# Mutating a minibinder against ribosomal silencing factor RsfS

The target is ribosomal silencing factor RsfS from Cytophagia.

Target sequence: MKEKNQLVNSKKLSNIIAKSMKDKKAKEVSIINLEKIKNSICDYFVICSGNSGIQIDSIAENIEKKVFENTNEKPWKKEGEFNKEWLILDFVNVVAHIFLKEKRYHYNLDKLWGDGNNIIEK

Starting binder sequence: QKLTAAERKKRRDYMILIHKLIFKFLDAYAEEGNPEEAFAALKKDPSFAKMWKEAEEPAKNDPELQKKYDKAKEILKELQ

Predicted complex (target, then binder):
């Protein structure tokens, strides 16, 4: 991880990620501000849905490309690549979530990533 | 009220491990069509056993991780 861009505003990063998702026609793109949540693990979630594993891969690749172009940052961690149902890109202060649309409600993001709080409003 | 960077990283890494466990279960469930048979198959899988132990052991000594571990078990039970 390049430390030079640790000064990048987390809100700006979340917007870059959301736009990158929309560029690849992701659905239900949401930016969730966690800054006021006690004990939150990051400042923002950026969440979207894709219709297929191929689209999910395309969304993830565009996020990595656009974030790197704008901030010189790469994700600290990337998970779910082989599963294609819930892909996570961890940019430290911002975490991107890409769901397969028909599986989005099965994973209950609030229970896993929330600290007992409703962090995603419906 | 922010956690330290190290605490945030530890919790994010733990949640990613939990994410992997859930996906392994879902893959097994898709193959077996039955959650009990899926879990039985995963008990025989050395990589799953290792990941489960990696999730269980840190939770014993960290109440915040224990909360996440317990939530993961609830989710797997509900997917039944």
């Amino acid at each position: 991880m390049k430390e030079k861009n640790q000064l990048v505003n987390s809100k700006k990063l979340s917007n870059i990620i959301a736009k990158s998702m929309k560029d690849k026609k992701a659905k239900e793109v949401s930016i969730i501000n966690l800054e006021k949540i006690k004990n939150s693990i990051c400042d923002y979630f950026v969440i979207c849905s894709g219709n297929s594993g191929i689209q999910i891969d395309s969304i993830a690749e565009n996020i990595e490309k656009k974030v790197f172009e704008n901030t010189n940052e790469k994700p600290w961690k990337k998970e779910g690549e082989f599963n294609k149902e819930w892909l996570i890109l961890d940019f430290v202060n911002v975490v991107a979530h890409i769901f397969l649309k028909e599986k989005r409600y099965h994973y209950n993001l609030d229970k896993l990533w929330g600290d007992g709080n409703n962090i995603i409003e419906k | 009220q922010k956690l330290t960077a190290a605490e945030r990283k530890k919790r994010r890494d733990y949640m990613i491990l939990i994410h992997k466990l859930i996906f392994k279960f879902l893959d097994a469930y898709a193959e077996e069509g039955n959650p009990e048979e899926a879990f039985a198959a995963l008990k025989k899988d050395p990589s799953f056993a290792k990941m489960w132990k990696e999730a269980e052991e840190p939770a014993k000594n960290d109440p915040e991780l224990q909360k996440k571990y317990d939530k993961a078990k609830e989710i797997l039970k509900e997917l039944q």

No experiment stands behind the structures or binding outcomes described here; all are computed predictions.

Mutant 1. The starting binder, our first working design, receives p.Lys2Asn in the opening loop, p.Met15Asp in helix 1, and p.Lys68Arg and p.Lys71Phe in helix 4. On the target, Lys2 grazes Asp43, Met15 rests against Leu112 and Trp113, Lys68 pairs with Asp115, and Lys71 touches Lys111. It would seem that these mutations leave predicted affinity lower, so they are dropped. No reliable pose emerges. Placing a charged aspartate against hydrophobic side chains is a plausible cause, though it is not tested alone.

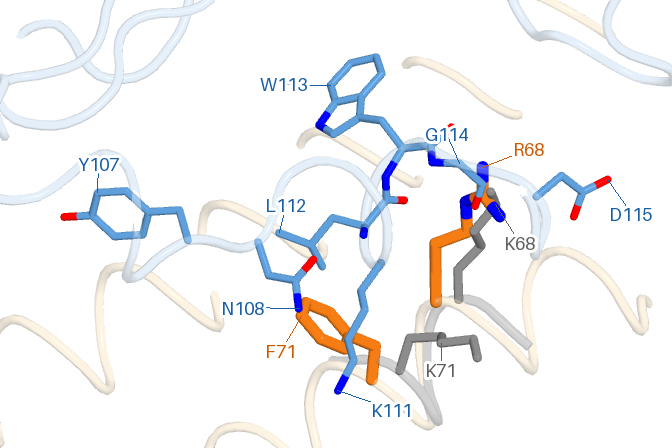
Mutations p.Lys71Phe and p.Lys68Arg are overlaid on the earlier pose near target Lys111, Leu112 and Asp115, with old side chains gray, new ones orange and target residues blue. Dashes in these pictures mark polar contacts in a single prediction; only those that persist from model to model count as bonds in the text.

Mutant 2. Helix 1 takes p.Arg12Asn and p.Leu26Ala, and helix 4 takes p.Ala72Tyr and p.Glu78Phe. Arg12 hydrogen-bonds to the target backbone at Ile41 and Val92 and forms a salt bridge with Asp90. Leu26 touches target Tyr107, Ala72 grazes target Leu112, and Glu78 pairs with target Lys111. Applied to the working design, the set is predicted to disfavor binding and is discarded. The binder cannot be placed with confidence, perhaps because asparagine lacks arginine's reach and charge.

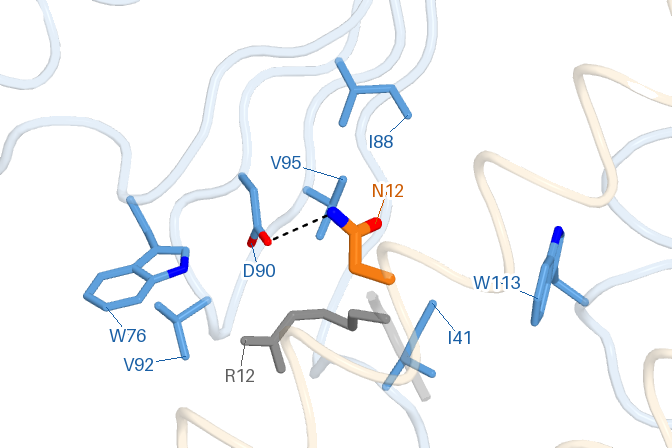
Mutation p.Arg12Asn is shown near target Ile41, Asp90 and Val92.

Mutant 3. The mutation p.Arg11Gly removes a helix 1 side chain that lies against target Ile41. In predicted binding, this makes the binder superior to the working design, which it replaces. Glycine hardly reaches Ile41, but binder Arg8 gains a hydrogen bond to that residue's backbone, binder His19 gains one to target Tyr107, and binder Glu64 settles against target Asn39. Binder Leu26 loses its packing with Tyr107. Glycine usually destabilizes helices, so the benefit may come from giving neighbors room.

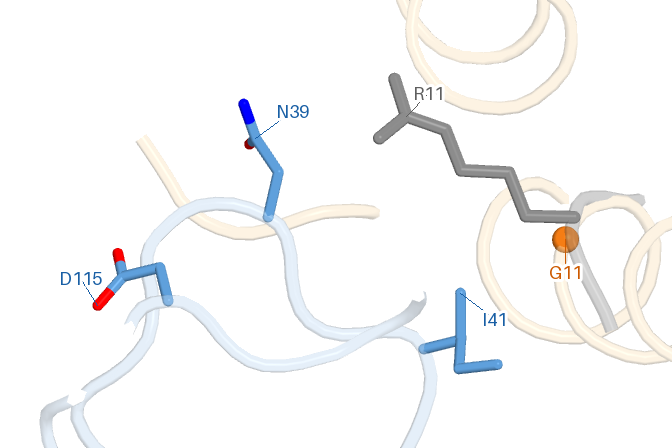
Mutation p.Arg11Gly is shown near target Asn39, Ile41 and Asp115.

Mutant 4. In helix 4, p.Glu64Asp shortens a side chain that both touches and hydrogen-bonds to target Asn39. It would seem that this leaves predicted affinity where it was, and Glu64 stays. Aspartate keeps the hydrogen bond without the packing, suggesting that the extra methylene matters little.

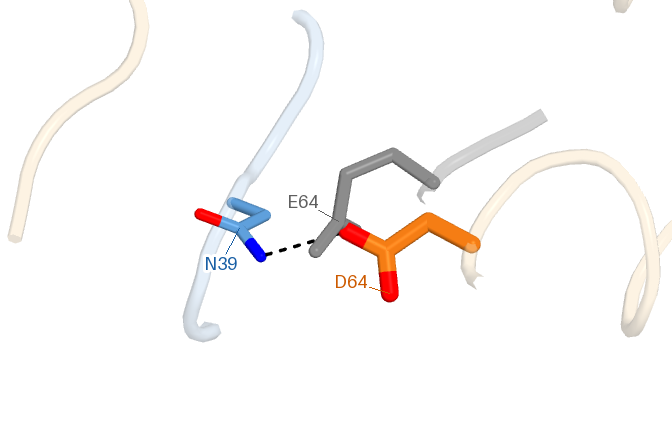
Mutation p.Glu64Asp is shown beside target Asn39.

Mutant 5. Here p.Lys9Arg in helix 1 joins p.Lys71Arg in helix 4. The lysines currently rest on target Trp76 and Leu112, respectively. Applied to the working design, the pair is computed to be binding-neutral and is not kept. Both arginines preserve those contacts and Arg71 adds target Lys111, while binder Ile16 loses target Lys77 and binder His19 loses target Tyr107. Either long, positive side chain apparently serves.

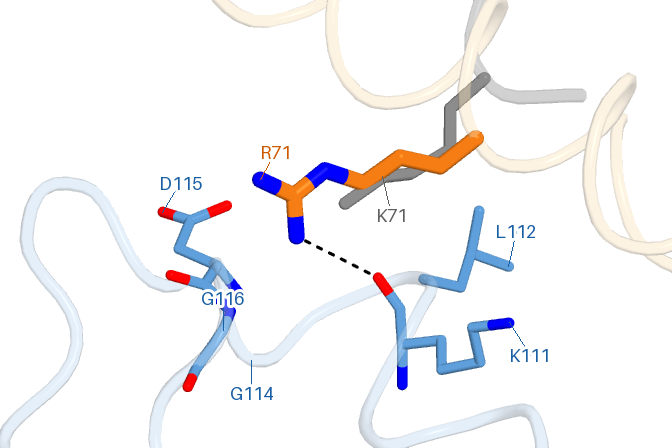
Mutation p.Lys71Arg is shown near target Lys111, Leu112 and Asp115.

Mutant 6. This combines p.His19Leu and p.Leu21Ile in helix 1, p.Ala49Gln in helix 3 and p.Leu79Tyr in the closing loop. His19 sits against target Trp86 and Tyr107 and hydrogen-bonds to Tyr107 and Trp113. Leu79 brushes target His106, and the other two have no lasting contact. In modelled binding, the mutant is superior to the working design and is carried forward. Leu19 nestles against target Trp86 and Trp113, binder Phe23 gains target Leu112, and the other new residues make no steady contact. This aromatic patch may prefer a nonpolar partner, although position 19 cannot take sole credit.

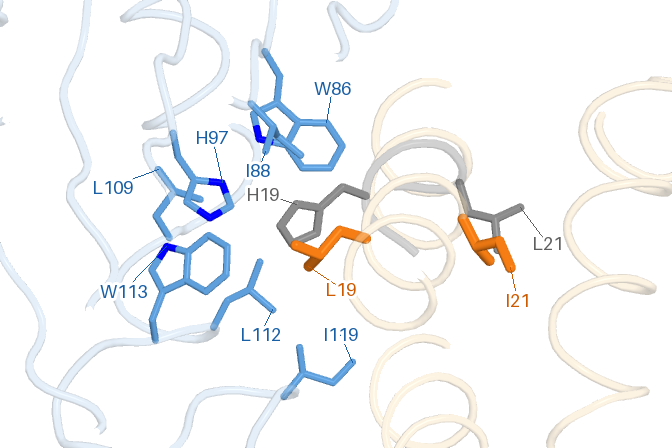
Mutations p.His19Leu and p.Leu21Ile are shown with target Trp86, Ile88, Leu112 and Trp113.

Mutant 7. Helix 1 takes p.Ile16Val, p.Leu26Ser and p.Ala30Asp, and helix 4 takes p.Lys73Glu. On the target, Ile16 touches Ile88, Leu26 lies against His106 and Tyr107 with a backbone hydrogen bond to His106, and Ala30 grazes His106. Lys73 has no steady partner. It would seem that the set leaves predicted affinity higher, so all four are kept. The pose shifts: Val16 meets target Glu79, Ser26 hydrogen-bonds to target Lys103 and Tyr107, and Asp30 forms a salt bridge with that lysine. These polar contacts may outweigh the repulsion between Asp30 and nearby target Glu85.

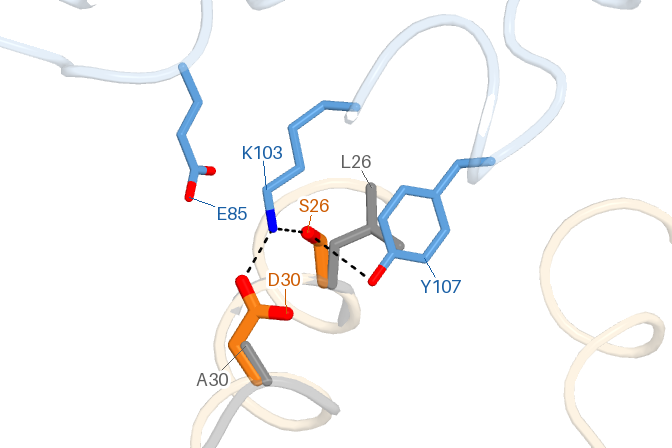
Mutations p.Leu26Ser and p.Ala30Asp are shown near target Glu85, Lys103 and Tyr107, with the old binder overlaid on the new pose.

Mutant 8. Both p.Arg8Tyr and p.Val16His fall in helix 1. Arg8 hydrogen-bonds to the target backbone at Ser40, Ile41 and Cys42 and pairs with Asp43, while Val16 touches target Glu79. Applied to the working design, the mutations strongly disfavor predicted binding and are dropped. There is no dependable pose to inspect. Tyrosine probably cannot replace arginine's charge and fan of hydrogen-bond donors, though the histidine may contribute too.

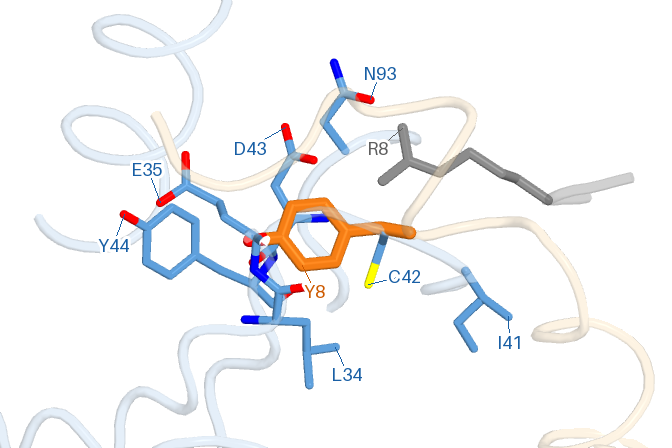
Mutation p.Arg8Tyr is overlaid on the earlier pose near target Ile41, Cys42 and Asp43.

Mutant 9. This carries p.Lys9Phe, p.Arg12Ile and p.Leu19Val in helix 1, plus p.Tyr79Lys in the closing loop. On the target, Lys9 grazes Trp76; Arg12 holds Ile41, Asp90 and Val92; Leu19 meets Ile88, Phe99 and Leu112; and Tyr79 now hydrogen-bonds to the backbone of His106 and Tyr107. In predicted binding, the mutant is far inferior to the working design and is set aside. Ile12 retains only Ile41, Phe9 finds no steady partner, Val19 touches target Trp86, and Lys79 keeps the bond to His106. Losing Arg12's polar network is a likely cost, and binder Arg8 also loses some bonds to the target backbone.

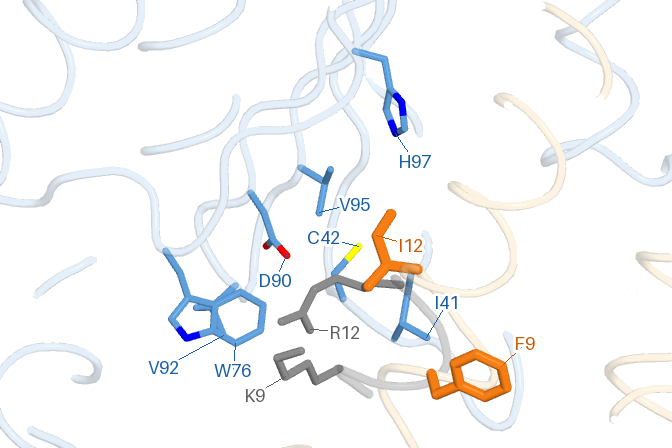
Mutations p.Arg12Ile and p.Lys9Phe are shown near target Ile41, Trp76, Asp90 and Val92.

Mutant 10. The opening loop takes p.Leu3Ile, and helix 1 takes p.Arg8Trp and p.Phe23Met. Leu3 touches target Asn39, Arg8 grips the target loop from Ser40 to Asp43, and Phe23 lies among target Glu85, Trp86, Phe99, Lys103 and Leu109. It would seem that these mutations leave computed affinity much lower, so none is kept. The pose is uncertain. As in mutant 8, an aromatic ring may be a poor substitute for Arg8, but losing Phe23 could also matter.

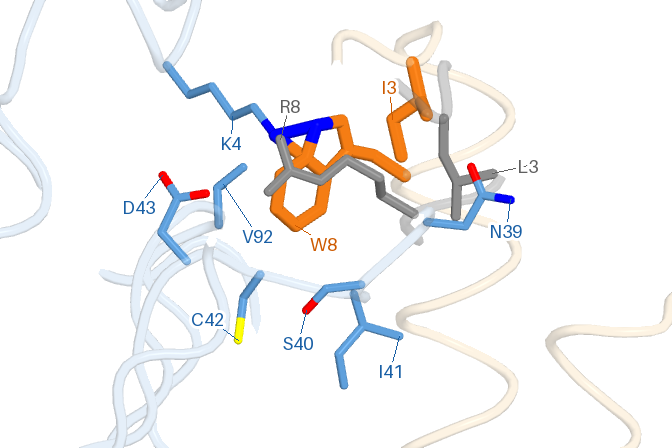
Mutations p.Arg8Trp and p.Leu3Ile are shown near target Asn39, Ser40, Ile41, Cys42 and Asp43.

Mutant 11. In helix 1, p.Asp27Glu lengthens an acidic side chain lying close to the like-charged target Glu85. Applied to the working design, it is predicted to be binding-neutral, and Asp27 stays. Glu27 has no lasting target contact. Any relief from repulsion is presumably small, or offset as packing is traded elsewhere along the helix.

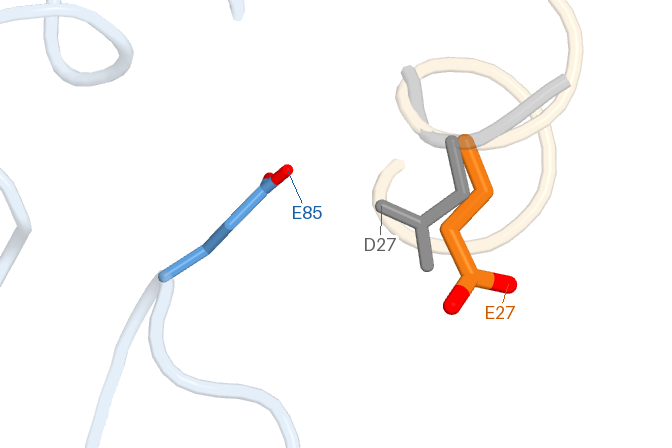
Mutation p.Asp27Glu is shown beside target Glu85.

Mutant 12. Early in helix 1, p.Ala5Glu replaces a residue with no steady target contact. In modelled binding, this makes the binder inferior to the working design, which stands. Glu5 only skims target Val92. Farther away, binder Leu19 exchanges target Ile88 and Phe99 for Leu109, among other gains and losses. These contacts do not clearly explain the decline.

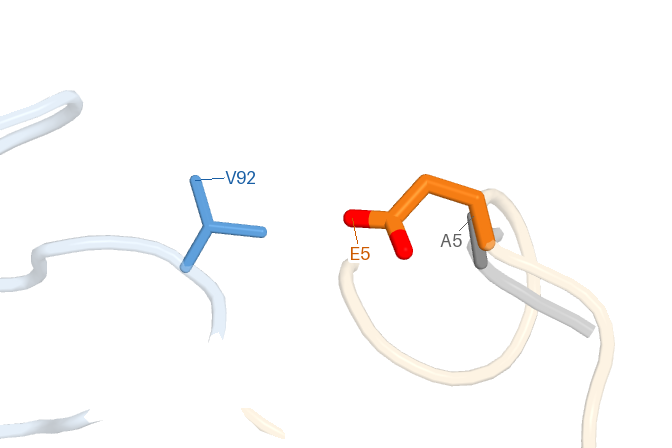
Mutation p.Ala5Glu is shown beside target Val92.

Mutant 13. Here p.Leu17Ile in helix 1 accompanies p.Tyr69Lys in helix 4. Neither original residue consistently touches the target. It would seem that the pair leaves predicted affinity higher, and both enter the working design. The new residues also stay off the interface, while binder Ile18 gains target Trp113, binder Ile75 gains target Asn108, and binder Leu19 and Ile22 lose some packing. The effect is probably indirect, and the contacts do not settle its cause.

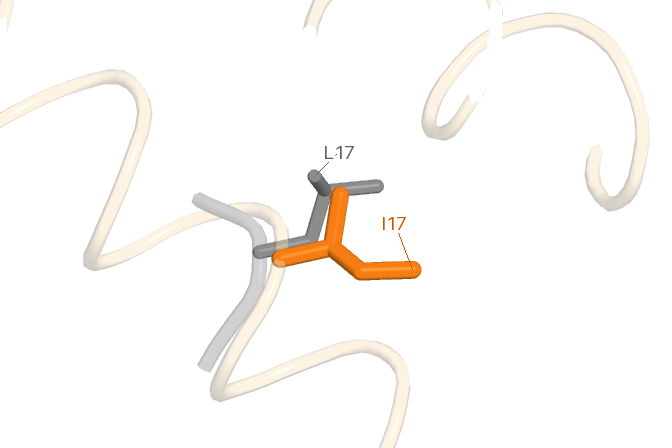
Mutation p.Leu17Ile is shown with no target residue near enough to draw.

Mutant 14. Helix 1 takes p.Ala5Glu, p.Asp13Glu and p.Asp27Glu. Ala5 has no steady partner, Asp13 forms a salt bridge with target Lys77, and Asp27 sits near target Glu85. Applied to the working design, the trio is predicted to favor binding and is adopted. Glu5 skims target Val92 and Asn93, Glu13 only brushes Lys77, and Glu27 clears Glu85. Binder Lys71 gains a hydrogen bond to the backbone of target Lys111. The contacts offer no clear explanation. Tried singly, p.Ala5Glu hurts and p.Asp27Glu is neutral, but the working design has since changed, so p.Asp13Glu cannot simply be credited.

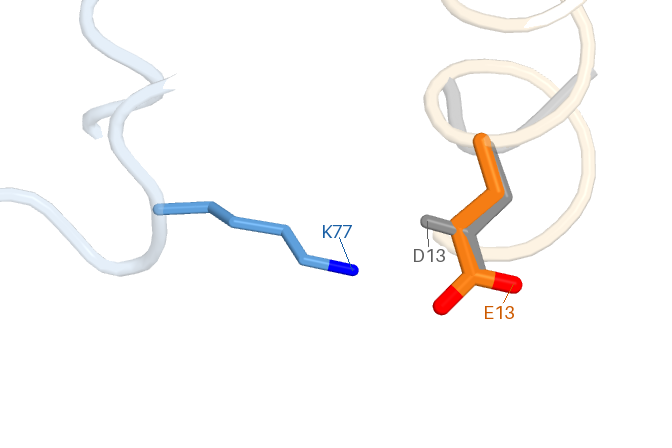
Mutation p.Asp13Glu is shown beside target Lys77.

Mutant 15. The helix 1 mutation p.Leu19Lys replaces a residue now resting against target Trp86, Ile88 and Tyr107. In predicted binding, it makes the binder far inferior to the working design, so Leu19 stays. Lys19 pairs with target Glu79 and hydrogen-bonds to the backbone of Trp86, while binder Lys20 loses its own salt bridge to Glu79 and its contact with Trp86. The new bridge thus replaces an existing one, probably at the price of stripping water from a charge in a largely hydrophobic site.

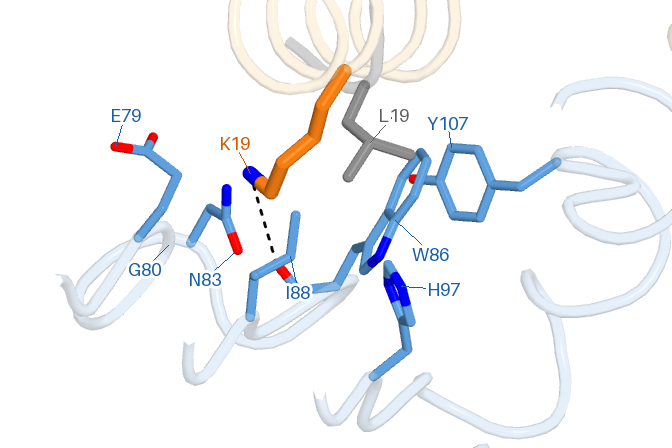
Mutation p.Leu19Lys is shown near target Glu79, Trp86, Ile88 and Tyr107.

Mutant 16. This combines p.Ile22Asp in helix 1, p.Lys68Met in helix 4 and p.Tyr79Trp in the closing loop. On the target, Ile22 leans on Tyr107, Lys68 touches Trp113 and hydrogen-bonds to the Leu112 backbone, and Tyr79 meets His106. It would seem that the set leaves modelled affinity much lower, and it is discarded. Each new residue keeps its packing partner, but Met68 lacks the hydrogen bond, and binder Ile18 and Leu19 lose hydrophobic contacts. A carboxylate against an aromatic ring, the missing bond, or both could be responsible.

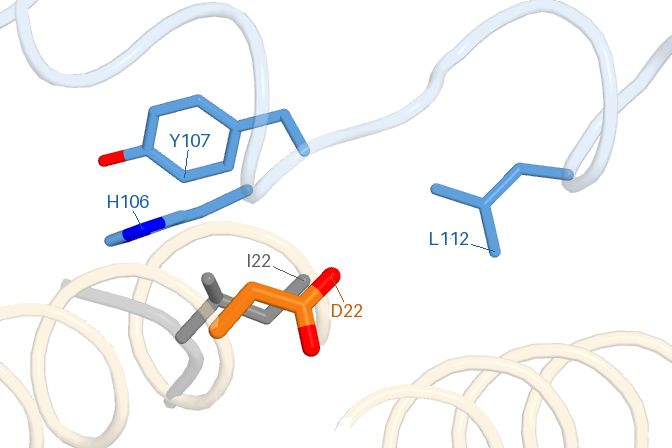
Mutation p.Ile22Asp is shown near target His106, Tyr107 and Leu112.

Mutant 17. Here p.Arg8Pro in helix 1 joins p.Glu64Phe in helix 4. Arg8 hydrogen-bonds to target Ser40, lies along Ile41 and Cys42, and pairs with Asp43; Glu64 hydrogen-bonds to target Asn39. Applied to the working design, the pair strongly disfavors predicted binding and is dropped. Both new residues merely rest against target Ile41, and binder Arg12 loses its bond to the backbone of target Val92. The lost polar contacts are the likely cause, and proline may also distort the helix.

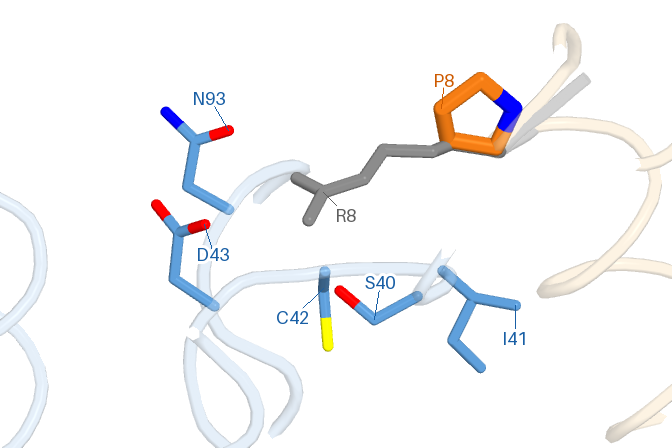
Mutation p.Arg8Pro is shown near target Ser40, Ile41, Cys42 and Asp43.

The best design overall is mutant 14, which is predicted to bind far better than the start and has a confidently modelled interface. It accumulates the mutations of mutants 3, 6, 7, 13 and 14.

Final binder sequence: QKLTEAERKKGREYMVIILKIIFKFSEAYDEEGNPEEAFAALKKDPSFQKMWKEAEEPAKNDPELQKKKDKAEEILKEYQ

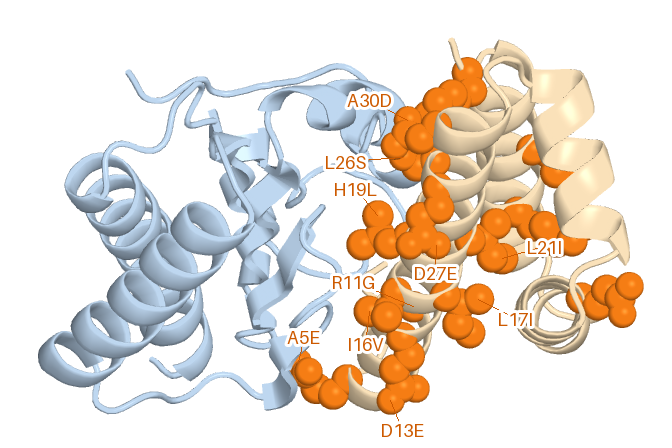
The whole final complex is shown with the target pale blue, the binder pale orange, and side chains that differ from the start as orange spheres.

The predictions favor a binder whose helix 1 carries most of the interface, beginning with arginines at positions 8 and 12. These pair with target Asp43 and Asp90, respectively, and hydrogen-bond to the backbone of target loops. Every mutant replacing either fares worse, although each also carries other mutations.

In the middle of that helix, the predictions favor hydrophobic side chains. Binder Met15, Ile18, Leu19, Ile22 and Phe23 cover a target surface that includes Trp86, Ile88, Tyr107, Leu112 and Trp113, and glycine is preferred to arginine at binder position 11. Polar residues suit the rim, where binder Lys20 pairs with target Glu79 and binder Ser26 and Asp30 engage target Lys103. Helix 4 adds support: binder Glu64 bonds to target Asn39, binder Lys68 and Lys71 bond to the target backbone, and binder Glu74 and Glu78 pair with target Lys111.

The predictions argue against giving up either arginine or putting charge into the hydrophobic stretch. That second warning is clearest for lysine at binder position 19, tested alone, and more tentative for aspartate at 15 or 22. Even a new salt bridge can accompany much weaker predicted binding, so weigh each added contact against its surroundings and the contacts it displaces.